# Shaping a nanobody against a DUF2007 domain

The target was a small DUF2007 domain-containing protein from Bacteroidota. The site combined a strand running from Lys4 to Ile8 with helical surfaces around Ile13 to Ile18 and Trp57 to Glu71.

Target sequence: MHHKLLYIAATPIEADLIASFLESQSIRTTLEHYQMASVLPVGGDLSIKILVHEAQWERAFELLKTYVQQEKEDN

The binder was a nanobody of 117 residues, starting from this sequence: QLQLVESGGGLVQAGGSMRLSCAASGFSDIVFIGWHRQAPGKQRELVAKIGRGIAIYDDSVKGRFTISRDNTKNTVYLQMNSLKVEDTAVYYCAARILGRDGGPQYWGQGTQVTVSS

The predicted pose of the binder on its target:
Amino acid sequence: MHHKLLYIAATPIEADLIASFLESQSIRTTLEHYQMASVLPVGGDLSIKILVHEAQWERAFELLKTYVQQEKEDN
Amino acid sequence: QLQLVESGGGLVQAGGSMRLSCAASGFSDIVFIGWHRQAPGKQRELVAKIGRGIAIYDDSVKGRFTISRDNTKNTVYLQMNSLKVEDTAVYYCAARILGRDGGPQYWGQGTQVTVSS
């Protein structure tokens, strides 16, 4: 089956944050261009593509949307 | 409807400080928001960005610049200390939004920061 693009990260730290969250929710992620972004960030915004299998894509998107919209609390 | 508006730029002496603000209106799904800069004759480069409590800085500004976000006002700030002439650039606010196509990145109009020796 096919993998679909979920999110484009500009840095390895950003990609790791998003992927780690999704993996914690049992969503398997694939990161394209991760190694290049960590070695040659030419031009600033080197894109790291976070891909998810199409069967999990809608769930992954909703999980990430909720994650992004939650307010941070110190406790 | 979706708008990023920078403010706070201007002229400052080397060694000085300046604070930039970016007001984001109409956005609900910002994943990361922050600043890029473009100096004359150079490509636009990341300065700092913040998302989910994590701040990411370019090595050239670490220890001198601090990014912060006020989610109640949907505003991001860049505190720039120990400014150098090489920090002279147009500073652009940028936000990456969650979307079904990998999420678009939005840009502000830019604010000029000039550091004089």

Numbering runs sequentially along each chain and follows no antibody scheme. All structures and binding effects here were computed, and experiments might show something different. Each variant was built from, and compared with, the best design up to that point, called the reference. The replacements fell in the nanobody's three binding loops, CDR1, CDR2 and CDR3.

## CDR3 and its neighbouring loops

The first variant, Ile97→Val/Gly99→Thr in CDR3, improved predicted binding. Position 97 had no stable contact with the target before or after, and Thr99 only grazed target Phe61, as glycine had, so local contacts did not explain the gain. Elsewhere, binder Arg52 gained packing against target Ile18 and a salt bridge to Glu71, while framework Asn71 reached target Asn75. Both replacements were carried forward.

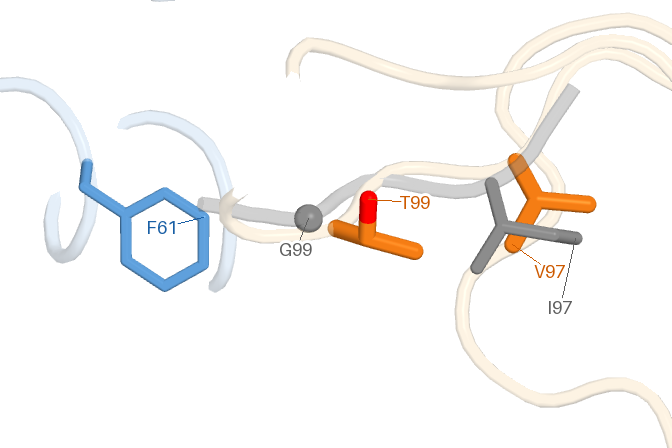
Gly99→Thr and Ile97→Val near target Phe61, with old side chains in gray, new ones in orange and target residues in blue. Throughout, dashed lines are the polar contacts of just the one model drawn; the text counts only contacts that most of the models share.

With Phe32→Lys/Arg100→Leu, predicted affinity fell sharply. In the reference, Phe32 of CDR1 rested against target Glu14, while Arg100 of CDR3 lay on target Trp57 and Phe61 and formed a salt bridge with Glu58. Leucine cannot supply that charge pairing, but the variant could not be placed reliably on the target, leaving its contacts unknown.

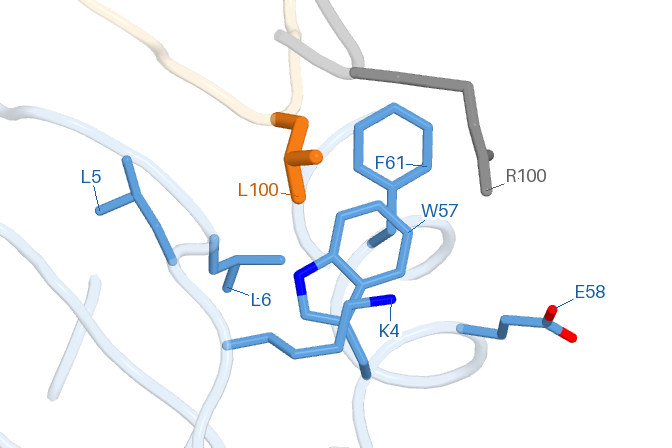
Arg100→Leu with target Trp57, Glu58, Phe61 and the strand from Lys4 to Leu6.

Asp29→Leu/Val31→Ile/Ile54→Gly was predicted to be harmful. In CDR1, Leu29 traded a hydrogen bond to target Gln69 for packing on Lys65, Val68 and Gln69, and Ile31 kept target Tyr7 but lost Val68. In CDR2, Gly54 gave up target Leu17, and binder Arg52 withdrew from target Leu17, Ile18 and Val68. Uncovering this hydrophobic patch may have outweighed the new packing.

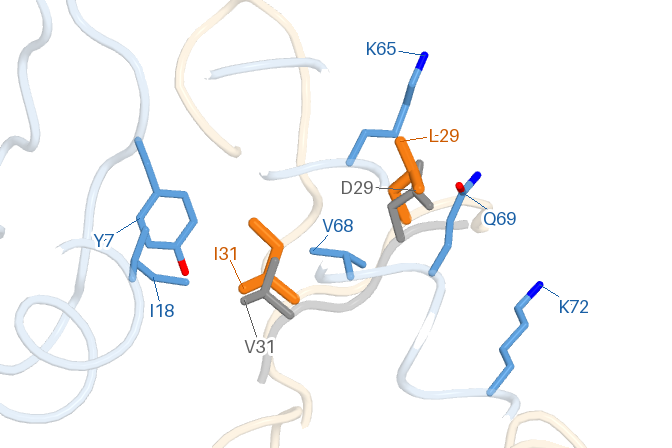
Asp29→Leu and Val31→Ile near target Tyr7, Lys65, Val68 and Gln69.

By the model, Phe32→Ile/Arg100→Asn was much less likely to bind. No dependable arrangement of the complex emerged. Asparagine is short and neutral, an unlikely substitute for an arginine that spanned target Trp57, Phe61 and Glu58, although removing the binder's ring beside target Glu14 could also have mattered.

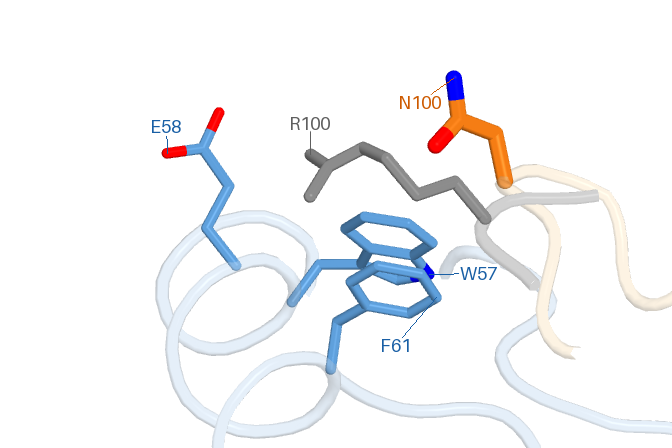
Arg100→Asn beside target Trp57, Glu58 and Phe61.

Arg96→Glu/Arg100→Gln, both in CDR3, greatly reduced predicted binding. Arg96 had packed against target Tyr7 and Ile8 and donated a hydrogen bond to the Ile8 backbone, which a charged glutamate side chain cannot do. Gln100 lacked the charge to pair with target Glu58. These explanations remained inferences, since the variant's position was uncertain.

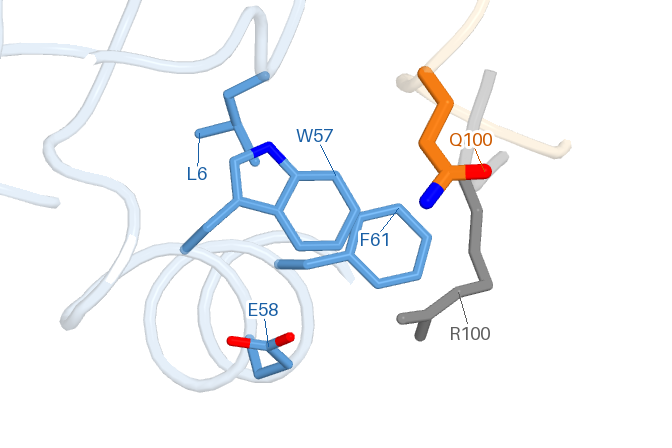
Arg100→Gln with target Leu6, Trp57, Glu58 and Phe61.

Predicted affinity dropped steeply with Gly53→Glu/Arg100→Trp/Gly102→Phe. Gly53 in CDR2 had brushed target Glu71, where a second acid might be repelled. Gly102 in CDR3 had formed a backbone hydrogen bond with target Ile8, a close approach that a large ring might disturb. Trp100 offered aromatic surface without charge. With no trustworthy structure, these possibilities could not be separated.

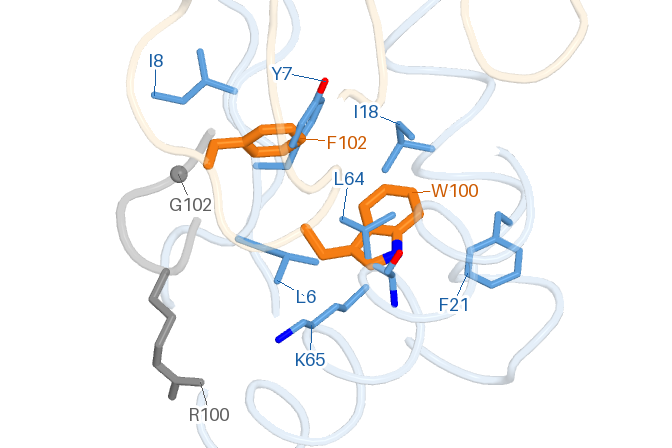
Arg100→Trp and Gly102→Phe, with the variant overlaid on the reference pose, among target residues including Tyr7, Ile8, Phe21 and Leu64.

## CDR1 and CDR2 against the helices

Arg52→Tyr/Leu98→Gln was predicted to diminish binding severely. Arg52 in CDR2 had stretched over target Leu17, Ile18, Tyr67 and Val68 and paired with Glu71. Leu98 in CDR3 had nestled against target Phe61, Leu64 and Lys65, a largely nonpolar surface that probably suits glutamine poorly. The model found no convincing placement for the variant.

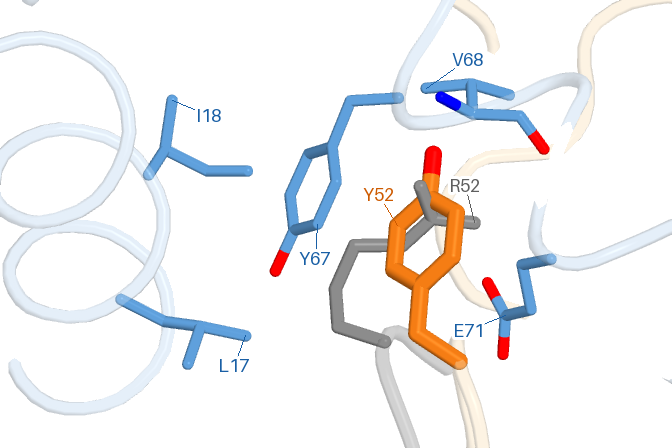
Arg52→Tyr, with the variant overlaid on the reference pose, beside target Leu17, Ile18, Tyr67, Val68 and Glu71.

With Asp29→Phe/Arg52→Leu/Ala55→Thr, predicted affinity rose. Phe29 exchanged the hydrogen bond to target Gln69 for packing against Lys65 and Gln69. Leu52 still covered target Leu17, Ile18, Tyr67 and Val68, without arginine's hydrogen bonds or salt bridge, and position 55 in CDR2 made no lasting contact either way. Leucine may cover this patch more cheaply because it has no charge to pull out of water. This variant became the reference.

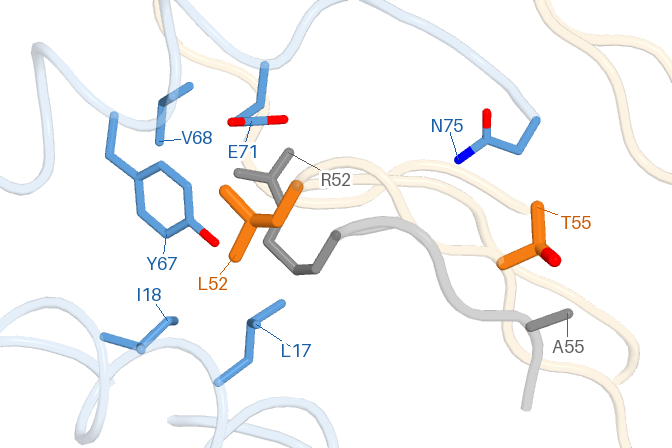
Arg52→Leu and Ala55→Thr with target Leu17, Ile18, Tyr67, Val68, Glu71 and Asn75.

Phe29→Asp/Leu52→Arg, which reversed two of those replacements, reduced predicted binding. The hydrogen bond to target Gln69 and the salt bridge to Glu71 returned, while binder Ile54 lost target Leu17. Because Thr55 stayed, this comparison supported Phe29 and Leu52 as a pair, without dividing the credit between them. Additional polar bonds did not guarantee a better design.

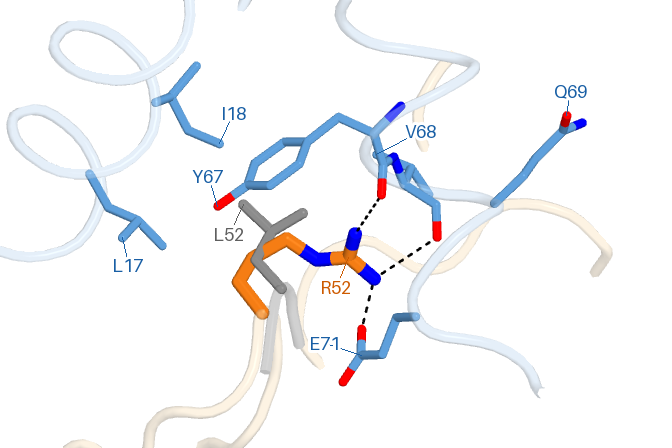
Leu52→Arg among target Leu17, Ile18, Tyr67, Val68, Gln69 and Glu71.

The Phe32→Glu/Gly102→Ala variant was less likely to bind, by the model. Glu32 put a negative charge close to target Glu14, a plausible source of repulsion. Ala102 kept the backbone bond to target Ile8 and added packing on Leu5, Tyr7 and Ile8. Meanwhile, binder Val31 and Leu52 both lost target Val68, and Leu52 exchanged target Leu17 for Glu14.

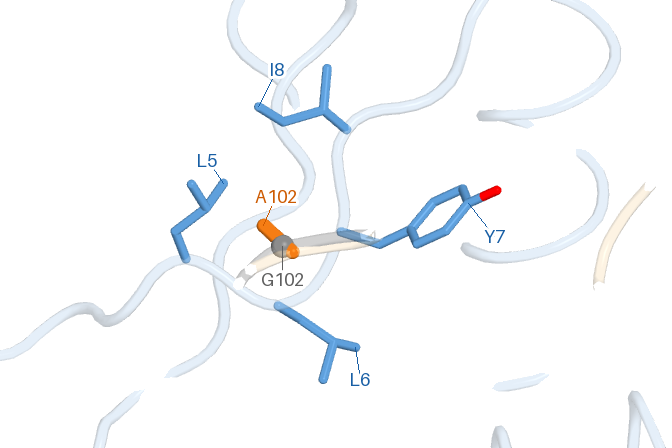
Gly102→Ala against the target strand from Leu5 to Ile8.

Phe32→Tyr/Ile50→Leu was predicted to be very harmful. Tyr32 rested on target Glu14 as phenylalanine had, and Leu50 in CDR2 merely skimmed target Asn75, where isoleucine had made no stable contact. Binder Leu52 lost target Leu17. These modest differences did not account for so large an effect.

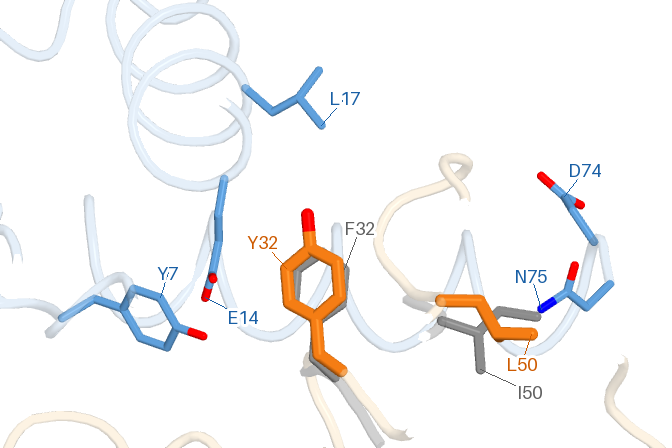
Phe32→Tyr and Ile50→Leu with target Tyr7, Glu14, Leu17, Asp74 and Asn75.

## Between the helical patch and the strand edge

For Leu52→Arg/Leu98→Phe/Arg100→Tyr, predicted binding was greatly reduced. The complex could not be modelled with confidence. Arg52 returned a charge to the hydrophobic patch, Phe98 may have been too bulky for leucine's place by target Phe61 and Leu64, and Tyr100 could not form a salt bridge with target Glu58.

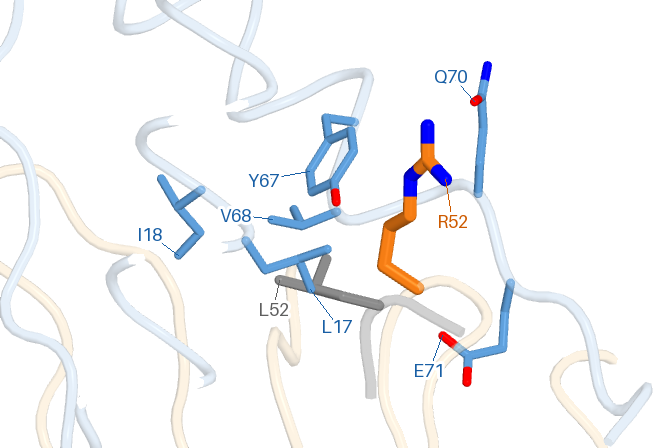
Leu52→Arg near target Leu17, Ile18, Tyr67, Val68, Gln70 and Glu71.

Ile54→Val/Pro104→Glu was predicted to boost binding. Valine, one carbon smaller, preserved the contact with target Leu17 that glycine had lost earlier. Position 104 in CDR3 had no persistent target contact as either residue. The contacts therefore left the gain unexplained, though a change in loop flexibility or charge was possible. Both replacements joined the reference.

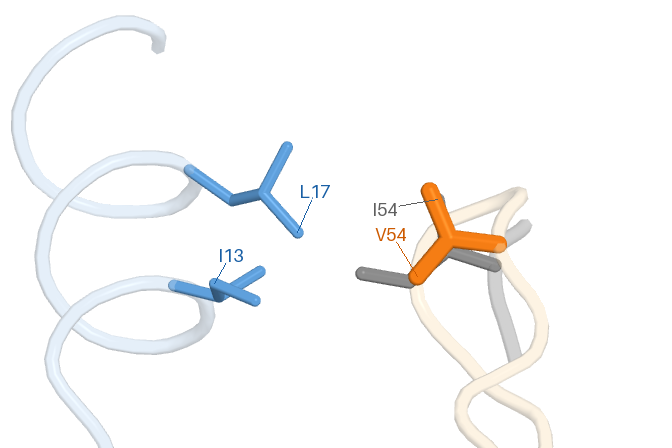
Ile54→Val beside target Ile13 and Leu17.

Leu52→Arg/Val97→Pro/Thr99→Glu made predicted affinity fall sharply. Arg52 paired with target Glu71 but left Leu17 and Ile18, while binder positions 97 and 99 stayed peripheral. The nanobody shifted, and although its Val31 and Arg96 gained packing, the backbone bonds from Gly53 to target Glu71 and from Gly102 to target Ile8 disappeared. Proline restricts the backbone and may have reshaped CDR3.

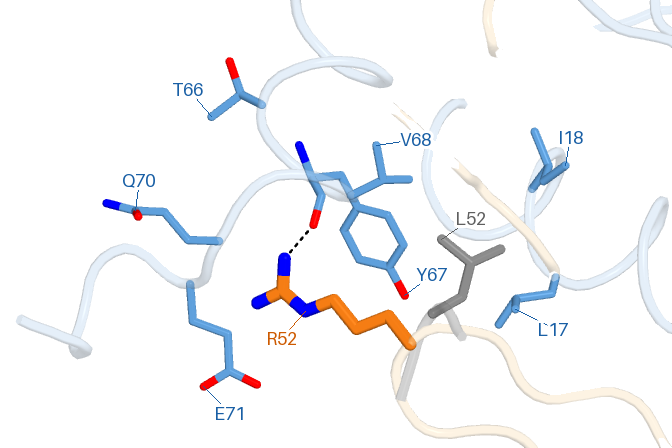
Leu52→Arg with target residues including Leu17, Ile18, Tyr67 and Glu71.

By the model, Phe32→Tyr/Gly102→Leu was far less likely to bind. Tyr32 kept the contact with target Glu14. Leu102 packed against target Leu5 and Ile8 but lost the backbone hydrogen bond, suggesting that its bulk held the two main chains apart. Tyr32 had already appeared in one poor variant, so leucine could not take all the blame.

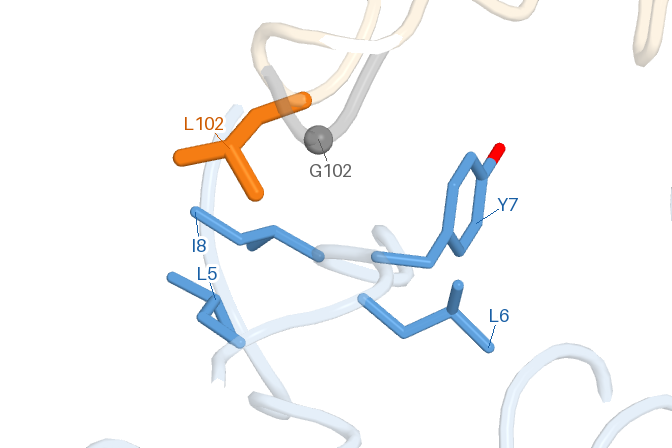
Gly102→Leu beside target Leu5, Leu6, Tyr7 and Ile8.

Phe29→Tyr/Ile30→Val/Phe32→His, all in CDR1, left predicted binding essentially unchanged. Tyr29 retained target Lys65 and Gln69 and added Val68, which binder position 30 still only grazed. His32 replaced packing on target Glu14 with a hydrogen bond, and binder Leu98 traded target Phe61 for Val68. The effects may have been individually small or may have cancelled. The reference was kept.

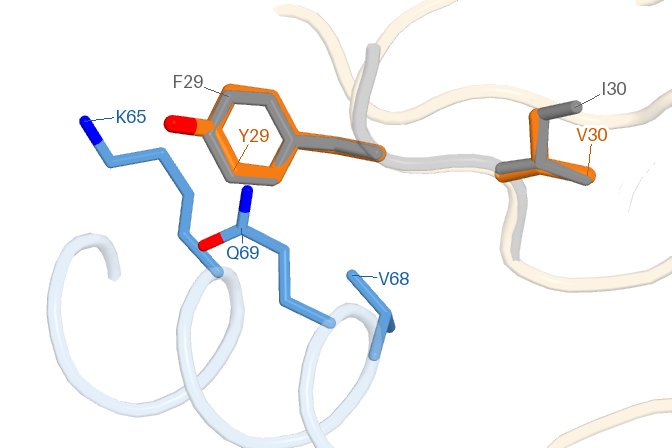
Phe29→Tyr and Ile30→Val near target Lys65, Val68 and Gln69.

Leu52→Met/Gly102→Met was predicted to diminish binding greatly. Met52 held target Ile18 and Tyr67 and reached Phe21 and Leu64, but left Leu17. Met102 touched target Leu5 and lost the backbone bond to Ile8, as leucine had. A new salt bridge from binder Arg100 to target Glu62 apparently did not compensate.

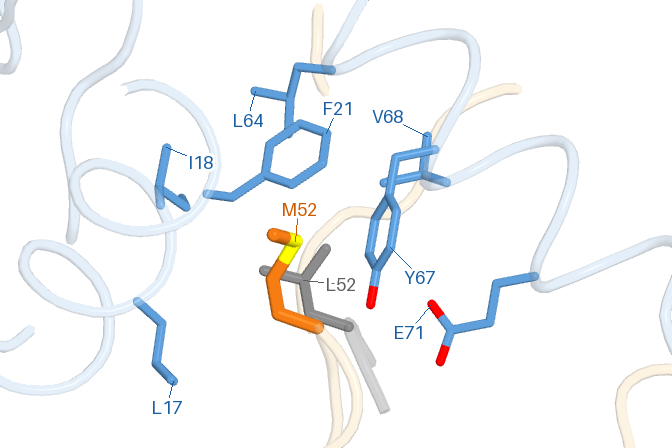
Leu52→Met among target residues including Leu17, Ile18, Phe21, Leu64 and Tyr67.

## The interface as a whole

The best design carried Asp29→Phe/Arg52→Leu/Ile54→Val/Ala55→Thr/Ile97→Val/Gly99→Thr/Pro104→Glu. Its predicted binding was much improved over the start, and its interface was modelled with moderate confidence.

Final sequence: QLQLVESGGGLVQAGGSMRLSCAASGFSFIVFIGWHRQAPGKQRELVAKIGLGVTIYDDSVKGRFTISRDNTKNTVYLQMNSLKVEDTAVYYCAARVLTRDGGEQYWGQGTQVTVSS

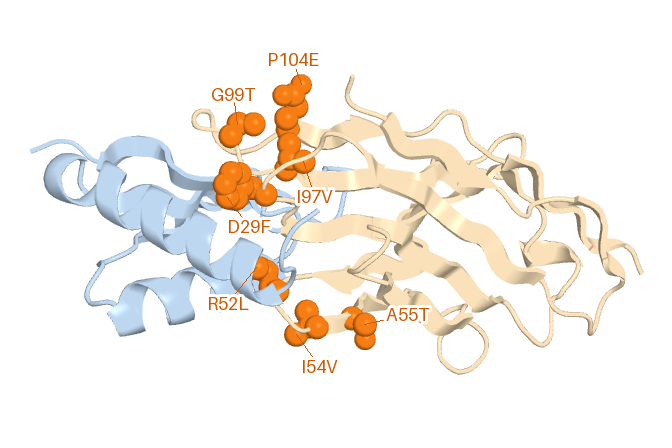
The final complex, with the target in pale blue, the binder in pale orange and side chains that differ from the start as orange spheres.

Along the helices, the predictions favored nonpolar cover: binder Leu52 over target Leu17, Ile18 and Tyr67, together with an aromatic residue at binder position 29 against target Lys65 and Gln69. Valine or isoleucine at binder position 54 also covered target Leu17. Target Glu14 paired with binder Lys49, which was never varied, and lay beside binder Phe32. Histidine was tolerated at 32 in one combination, whereas variants with lysine, isoleucine, glutamate or tyrosine there all fared worse.

In CDR3, the predictions favored keeping Arg96 along target Tyr7 and Ile8, hydrophobic Leu98 against target Phe61 and Leu64, Arg100 across target Trp57, Phe61 and Glu58, and Gly102 bonded to the target's Ile8 backbone. They argued against removing the charge at binder position 100, adding bulk at 102, restoring arginine at 52 or placing an acid beside target Glu14. Because every variant combined replacements, these preferences were inferred from patterns and were not established one residue at a time.